The binder covers a patch of short strands and adjoining loops on a phage tail assembly protein from Halomonas. This surface mixes hydrophobic side chains, charged ones and accessible backbone.

Target sequence: MDEHGTPEYLTYSGDGHCDIELDRMVTLASGVEVGALRMREPTVEDQVRHDEAKGSEAAKEIATMAHLCEMSPDDIKRLPLKSYKRLQEAYQGFLL

Starting nanobody (VHH): EVQLVESGGGLVQAGGSLRLSCVASGITVSKVQLAWYRQPPGNERDWVATIFRKRTFYADSVKGRFTVSRDNAKNTLYLQMNSLEPEDTATYYCWDFYSKIWGQGTLVTVSS

Backbone model:
């Protein structure tokens, strides 16, 4: 945690994104290795897209995370659950 | 437009050292996730090292021999390669995860 209660692996920028450090390297579907992801700030349009999407709530959330991070749903599904929880925290941080 | 330009490759004897440079424009090296990859002759591109903020990560095959770093004033990413082996022979590329841009590559040949 930093001085504001934000986890040290999350860095929110003044230009509307959050950088999310992962606890380990992850191989994406493309074969590239990544140690951090970037999530843009969700908009009302993103929430509408989520609310109008079909499928389970898990599938809709994965699609939303994929869109906000400019990744595929398959890339998100490949993440260790610990890494995925960091994406969830990053998203919640935009809502506070 | 993001542009990455590698340099510093060449011929070196086994056990030797080289330092590769990747000069960036259109991005700020301190604010992005940058990586080195290498493509041995006739083979697929393999991950070598990644740097993001204060953290560095290395492929097992180079751990302890290679060091990734950056110079923010020159907007440049470096790869210091020590104790080079013939198996390190490859074209080395720098890559920016966020922009998805690859450099053109620099050839490293390690002779026995």

Numbering runs sequentially along each chain, without an antibody scheme. Every structure and binding outcome here comes from computation, not experiment.

At the start, the binder's CDR1 hydrogen-bonds through Gln33 to the backbone of target Gly35 and Ala36. In CDR2, Phe52 rests on target Asp19, Glu21 and Ala36, while Arg53 forms a salt bridge with that glutamate. In CDR3, Phe97 meets target Leu28, Val34 and Leu37, and Tyr98 lies against target Arg38. Each mutant is built on, and compared with, the parent, the best design so far.

## Mutant 1

With p.Gln33Arg and p.Arg55Lys, the modelled interaction gets much weaker. No reliable pose emerges, whereas the parent's Gln33 and Arg55 both hydrogen-bond to target backbone, the latter at Leu22. Either replacement could be responsible.

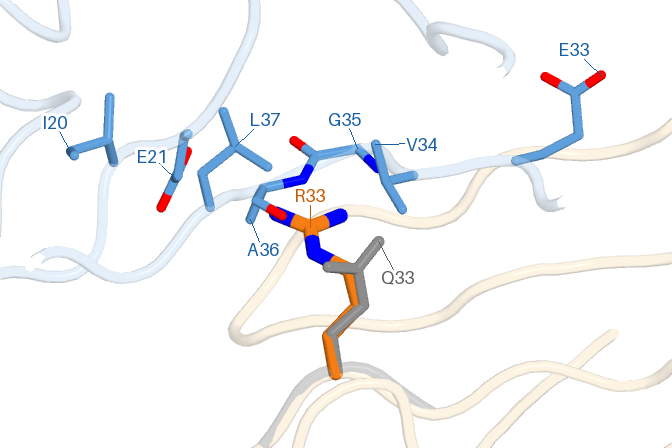
Close-up of p.Gln33Arg laid onto the parent's pose, with the old side chain gray, the new one orange and target residues, including Val34, Gly35 and Ala36, blue. Here and below, any dashes link polar atoms that lie close in one sampled model; the description keeps to bonds found in a majority of the models.

## Mutant 2

The pair p.Gln33Glu and p.Thr56Ile is computed to be favorable, and both carry forward. Binder Glu33 keeps glutamine's backbone hydrogen bonds and packing, while position 56 makes no lasting contact either way. Elsewhere, binder Arg55 gains a salt bridge with target Glu21, and Phe97 reaches target Val32. The two replacements cannot be separated here.

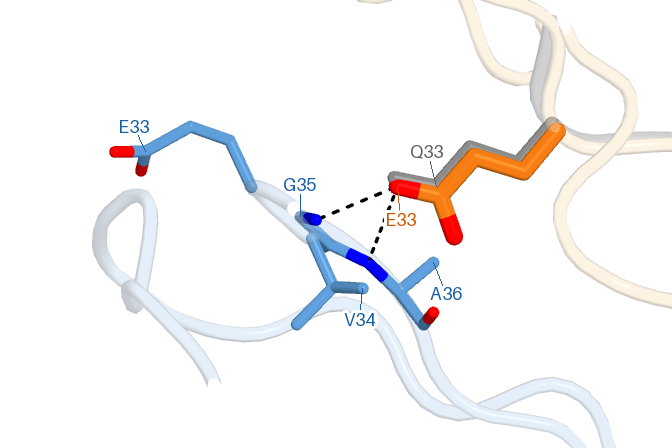
Binder p.Gln33Glu beside target Val34, Gly35 and Ala36.

## Mutant 3

The p.Phe97Tyr mutant is predicted to bind better and becomes the parent. Its ring still covers target Leu28, Val34 and Leu37 but leaves Val32, and binder Arg53 gains a hydrogen bond to target Thr11. The new hydroxyl has no evident partner, so local contacts do not explain the gain.

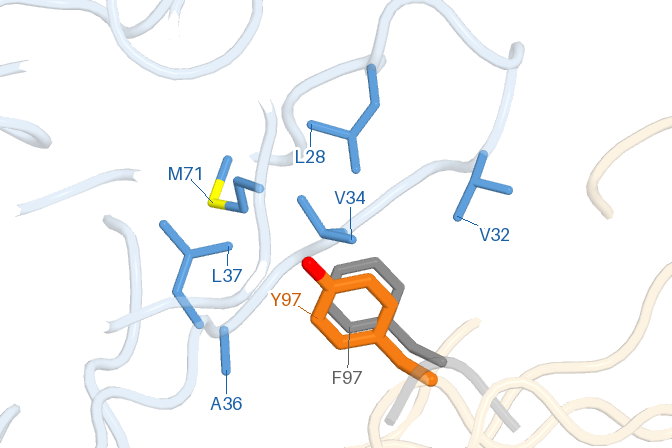
Binder p.Phe97Tyr among target Leu28, Val32, Val34 and Leu37.

## Mutant 4

After p.Tyr97Leu, the modelled interaction is far weaker, so tyrosine stays. Leucine touches only target Val34, giving up Leu28 and Leu37. It lacks both tyrosine's reach and its polar tip, so lost packing need not be the whole cause.

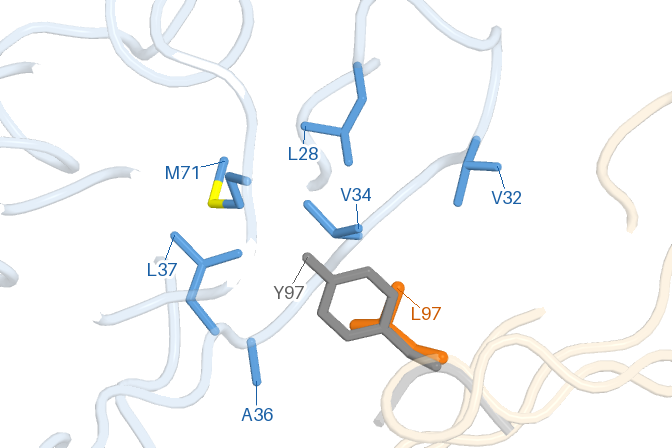
Binder p.Tyr97Leu with target Leu28, Val34 and Leu37.

## Mutant 5

The replacement p.Tyr98Phe strengthens the modelled interaction and is kept. Tyrosine contacts only target Arg38, whereas phenylalanine also meets Asp19, Ala36 and Leu37. Without the hydroxyl, the ring may settle more closely onto these strands. Binder Tyr97 also picks up target Val32, although Arg53 loses its packing against target Thr11.

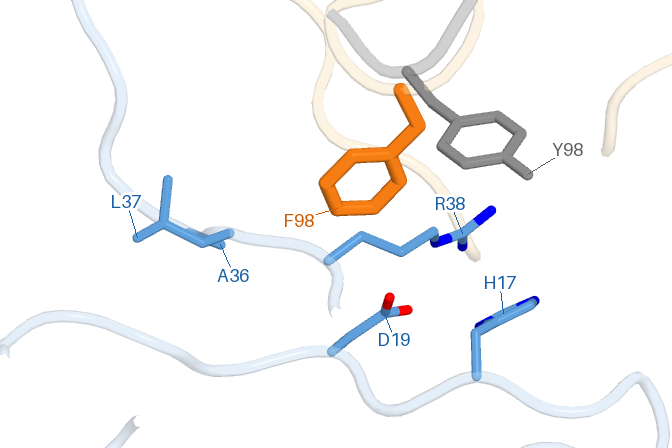
Binder p.Tyr98Phe near target Asp19, Ala36, Leu37 and Arg38.

## Mutant 6

The reversion p.Glu33Gln is computed to be strongly unfavorable and is dropped. Both hydrogen bonds to the backbone of target Gly35 and Ala36 survive, but packing narrows to Ala36. This comparison isolates the value of binder Glu33. Its charged carboxylate may accept backbone hydrogen bonds better than a neutral amide does.

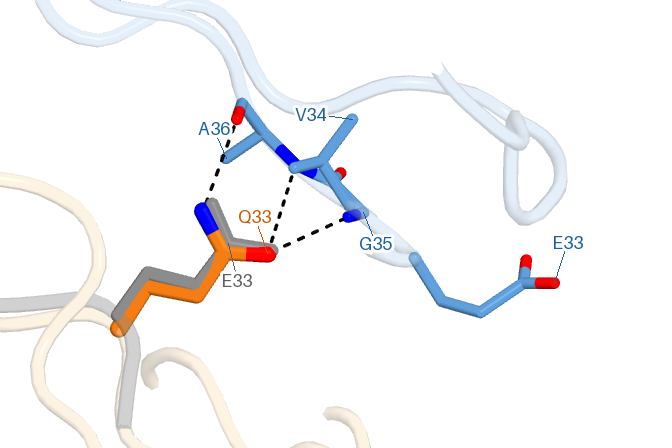
Binder p.Glu33Gln beside target Val34, Gly35 and Ala36.

## Mutant 7

With p.Glu33His, the nanobody is predicted to bind much worse. Histidine adds packing against target Val34 but loses the hydrogen bond to Ala36, and binder Phe98 loses target Leu37. Extra packing apparently cannot substitute for glutamate's hydrogen bonding.

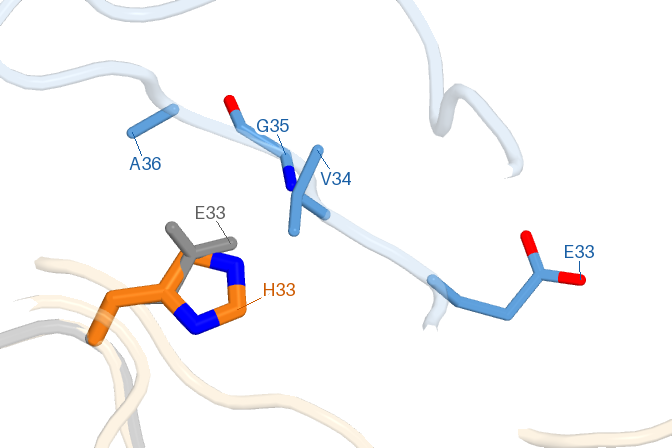
Binder p.Glu33His next to target Val34, Gly35 and Ala36.

## Mutant 8

Together, p.Lys31Glu and p.Tyr97Gln leave predicted binding about the same, and the parent stands. Binder residue 31 goes from grazing target Asp19 and Arg38 to a backbone hydrogen bond with Arg38. Gln97 retains only target Val34 from the hydrophobic patch, as leucine does, so packing alone does not explain position 97. Either glutamine is tolerated or the replacements offset each other.

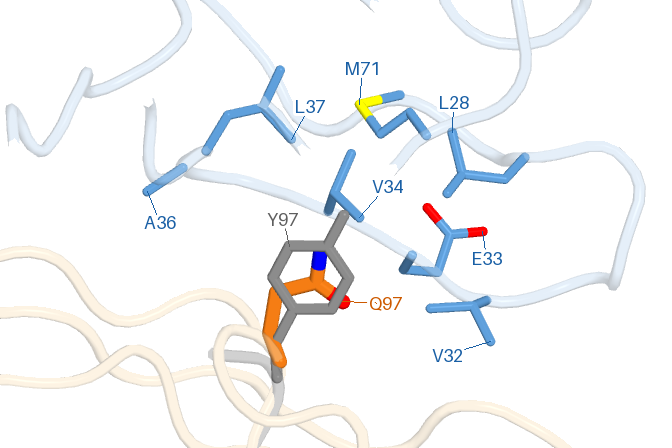
Binder p.Tyr97Gln among target Leu28, Val32, Val34 and Leu37.

## Mutant 9

Introducing p.Glu33Trp greatly weakens the modelled interaction. The binder can no longer be placed with confidence. The bulky indole probably fits poorly where glutamate meets the backbone of target Gly35 and Ala36, and cannot accept the same hydrogen bonds.

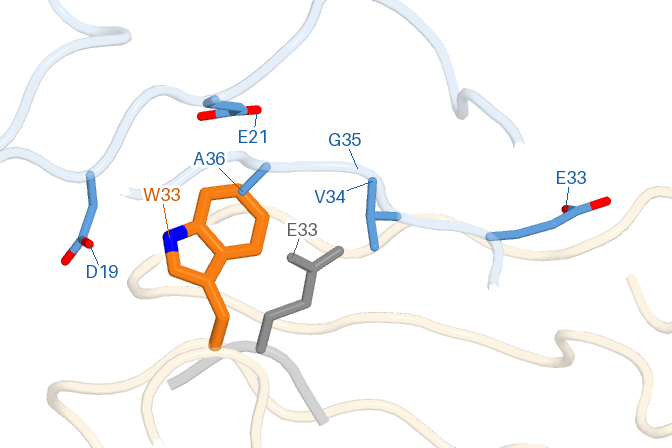
Binder p.Glu33Trp with target Asp19, Glu21, Gly35 and Ala36.

## Mutant 10

In CDR2, p.Thr50Asp is computed to be highly unfavorable. Both side chains lie against target Met25, and binder Phe98 loses target Ala36. The contacts change little, but holding a charge against hydrophobic methionine plausibly costs more than it returns.

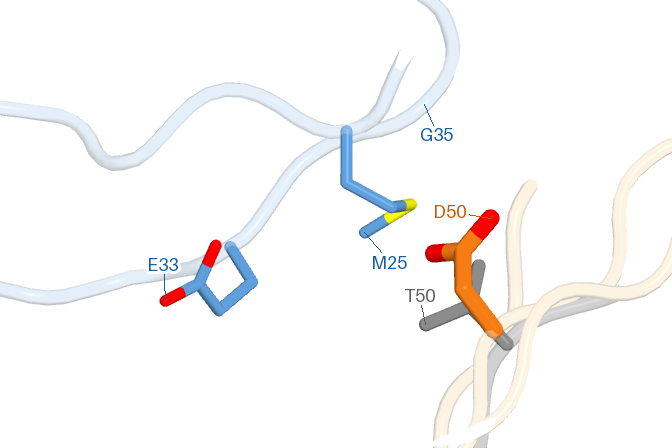
Binder p.Thr50Asp near the target's Met25, Glu33 and Gly35.

## Mutant 11

The p.Arg53Tyr mutant is predicted to bind far worse. Arginine's salt bridge to target Glu21 and hydrogen bond to Thr11 give way to packing against Thr11 and a hydrogen bond to Asp19. This acidic part of the target seems to prefer a positive partner.

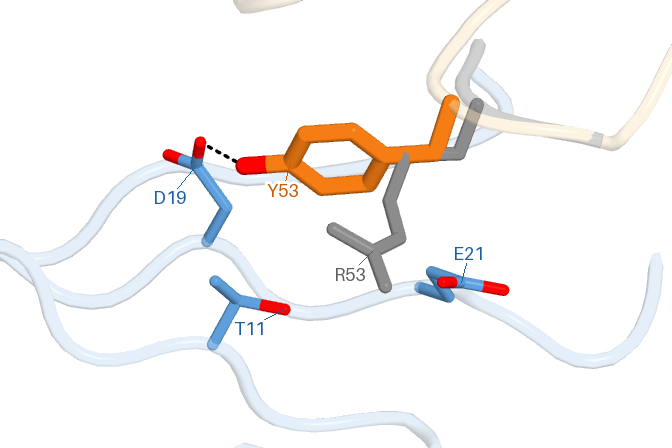
Binder p.Arg53Tyr beside target Thr11, Asp19 and Glu21.

## Mutant 12

With p.Phe98Asn, the modelled interaction gets weaker. Asparagine keeps only target Arg38, and neighboring binder Tyr97 loses target Leu28 and Val32. The phenyl ring may therefore both cover the target and help seat CDR3.

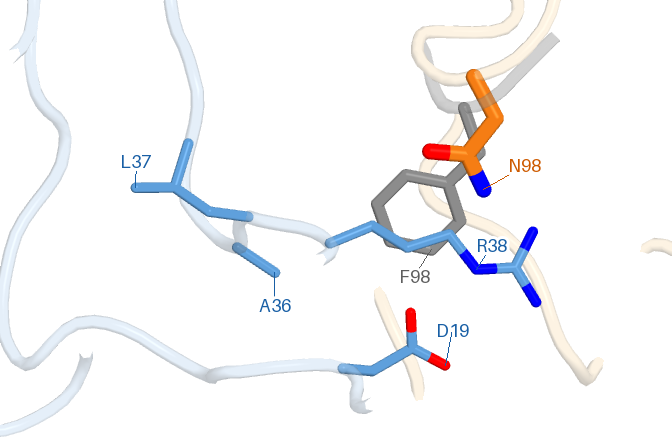
Binder p.Phe98Asn with target Asp19, Ala36, Leu37 and Arg38.

## Mutant 13

Removing a side chain through p.Glu33Gly is computed to be very unfavorable. No dependable pose remains. Glycine has nothing to extend toward the backbone of target Gly35 and Ala36, suggesting that excess bulk is not the only way to upset this position.

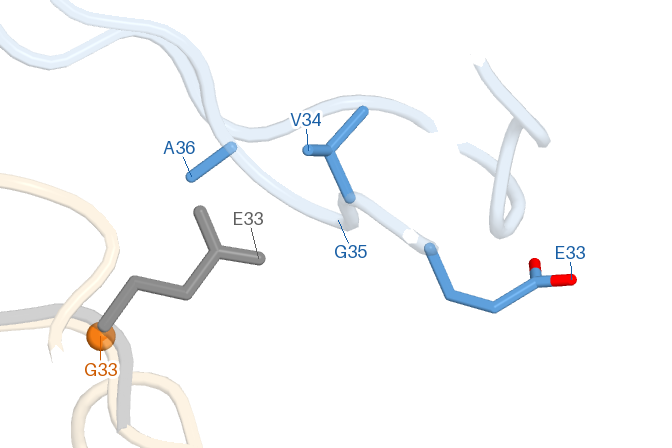
Binder p.Glu33Gly laid onto the parent's pose, beside target Val34, Gly35 and Ala36.

## Mutant 14

Combining p.Glu33Tyr and p.Phe52Tyr makes the modelled interaction much weaker. The pose is too uncertain to assign new contacts. Losing binder Glu33 could suffice, so the effect of a hydroxyl at position 52, near target Asp19 and Glu21, is unresolved.

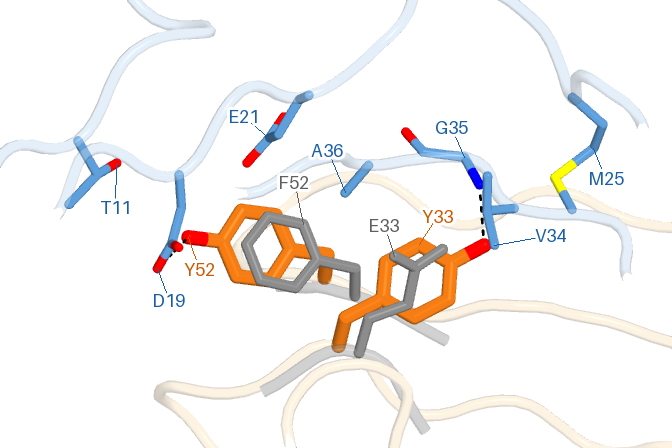
Binder p.Glu33Tyr and p.Phe52Tyr with target Asp19, Glu21, Gly35 and Ala36.

## Mutant 15

A mutant carrying p.Phe52Met and p.Tyr97Asp is predicted to bind much worse. It loses two interface rings and has no convincing placement. Aspartate would bring a charge to the hydrophobic patch around target Val34, but neither replacement can be singled out.

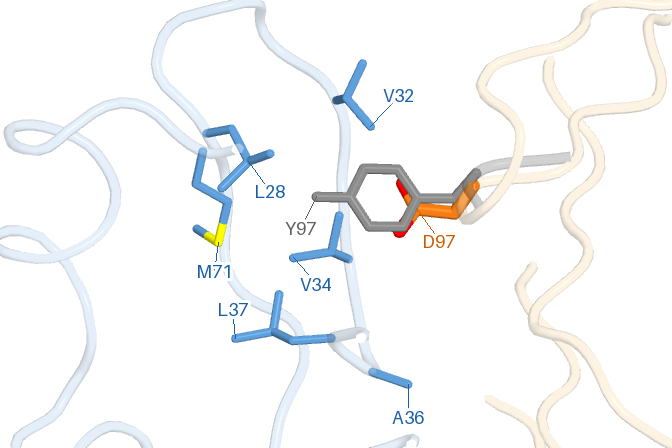
Binder p.Tyr97Asp among target Leu28, Val32, Val34 and Leu37.

## Mutant 16

Alone, p.Lys31Glu leaves the modelled interaction essentially unchanged and is not kept. Lysine and glutamate both merely brush target Asp19 and Arg38. This makes compensation less likely in mutant 8 and suggests that binder Gln97 is itself tolerated.

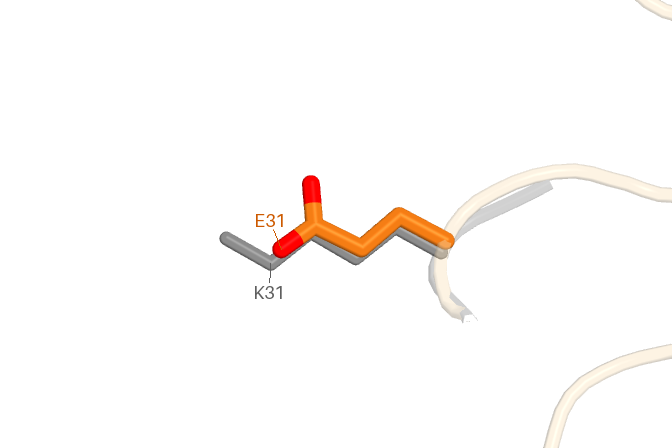
Binder p.Lys31Glu, with no target residue near enough to draw.

## Mutant 17

Pairing p.Glu33Trp with p.Tyr97Phe is computed to be strongly unfavorable. As with tryptophan alone, there is no trustworthy pose. Disruption at target Gly35 and Ala36 is probably enough, masking any cost of removing the hydroxyl from binder Tyr97.

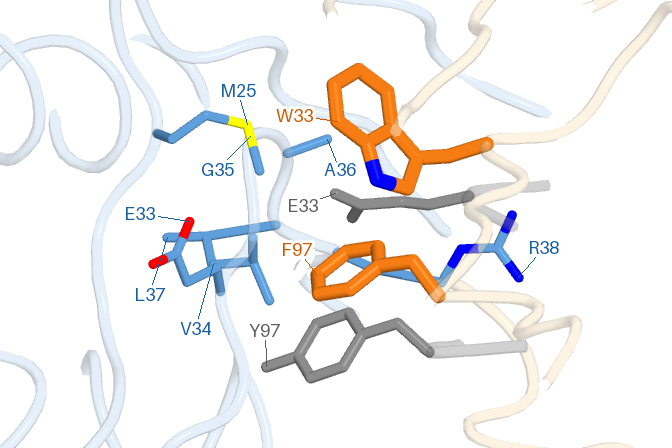
Binder p.Tyr97Phe and p.Glu33Trp near target Val34, Gly35, Ala36 and Leu37.

## Mutant 18

With p.Phe98Arg, the design is predicted to bind worse. Phenylalanine's broad contact shrinks to target Arg38 alone, now with two positive charges close together. Binder Tyr97 again loses target Leu28 and Val32. Since asparagine fares similarly, lost packing may matter more than repulsion.

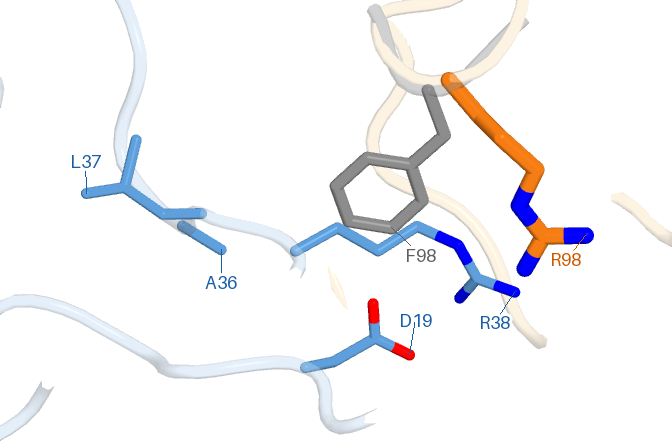
Binder p.Phe98Arg beside target Asp19, Ala36, Leu37 and Arg38.

## Mutant 19

Under p.Glu33Gln and p.Tyr97Leu, the modelled interaction gets far weaker, and the parent is retained. Binder Gln33 preserves the backbone hydrogen bonds, but Leu97 reaches only target Val34, and Arg53 loses its salt bridge with target Glu21. Each replacement is also unfavorable alone in the predictions, so both may contribute.

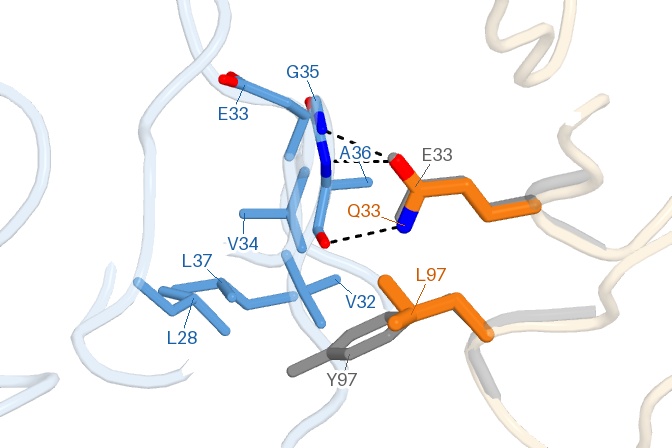
Binder p.Glu33Gln and p.Tyr97Leu with target Leu28, Val34, Gly35, Ala36 and Leu37.

## The resulting design

The best design is mutant 5, which carries p.Gln33Glu, p.Thr56Ile, p.Phe97Tyr and p.Tyr98Phe. It is predicted to bind far better than the starting nanobody, with a confidently modelled interface. The contribution of Ile56 is never isolated.

Final sequence: EVQLVESGGGLVQAGGSLRLSCVASGITVSKVELAWYRQPPGNERDWVATIFRKRIFYADSVKGRFTVSRDNAKNTLYLQMNSLEPEDTATYYCWDYFSKIWGQGTLVTVSS

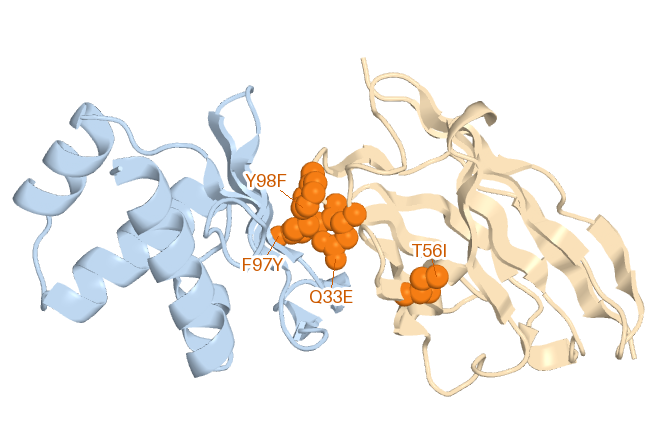
The whole final complex, with the target pale blue, the binder pale orange and side chains that differ from the start as orange spheres.

## What this target wants

Most clearly, the predictions favor glutamate at binder position 33, hydrogen-bonded to the backbone of target Gly35 and Ala36. In CDR3 they favor phenylalanine at 98, spanning target Asp19, Ala36, Leu37 and Arg38, and tyrosine at 97, over target Leu28, Val32, Val34 and Leu37. Glutamine appears acceptable at 97, hinting that a neutral polar tip is useful there.

In CDR2, they favor arginine at 53, which joins binder Arg55 in pairing with target Glu21. Binder Trp47, Thr50 and Phe57 give target Met25 uncharged surroundings, and binder Phe52 covers target Asp19, Glu21 and Ala36, although none of these three rings is tested alone. Binder position 31 accepts either charge.

On the binder, the predictions argue against exchanging Glu33 even for glutamine, and against aspartate at 50, tyrosine at 53, leucine at 97 and polar or positive side chains at 98.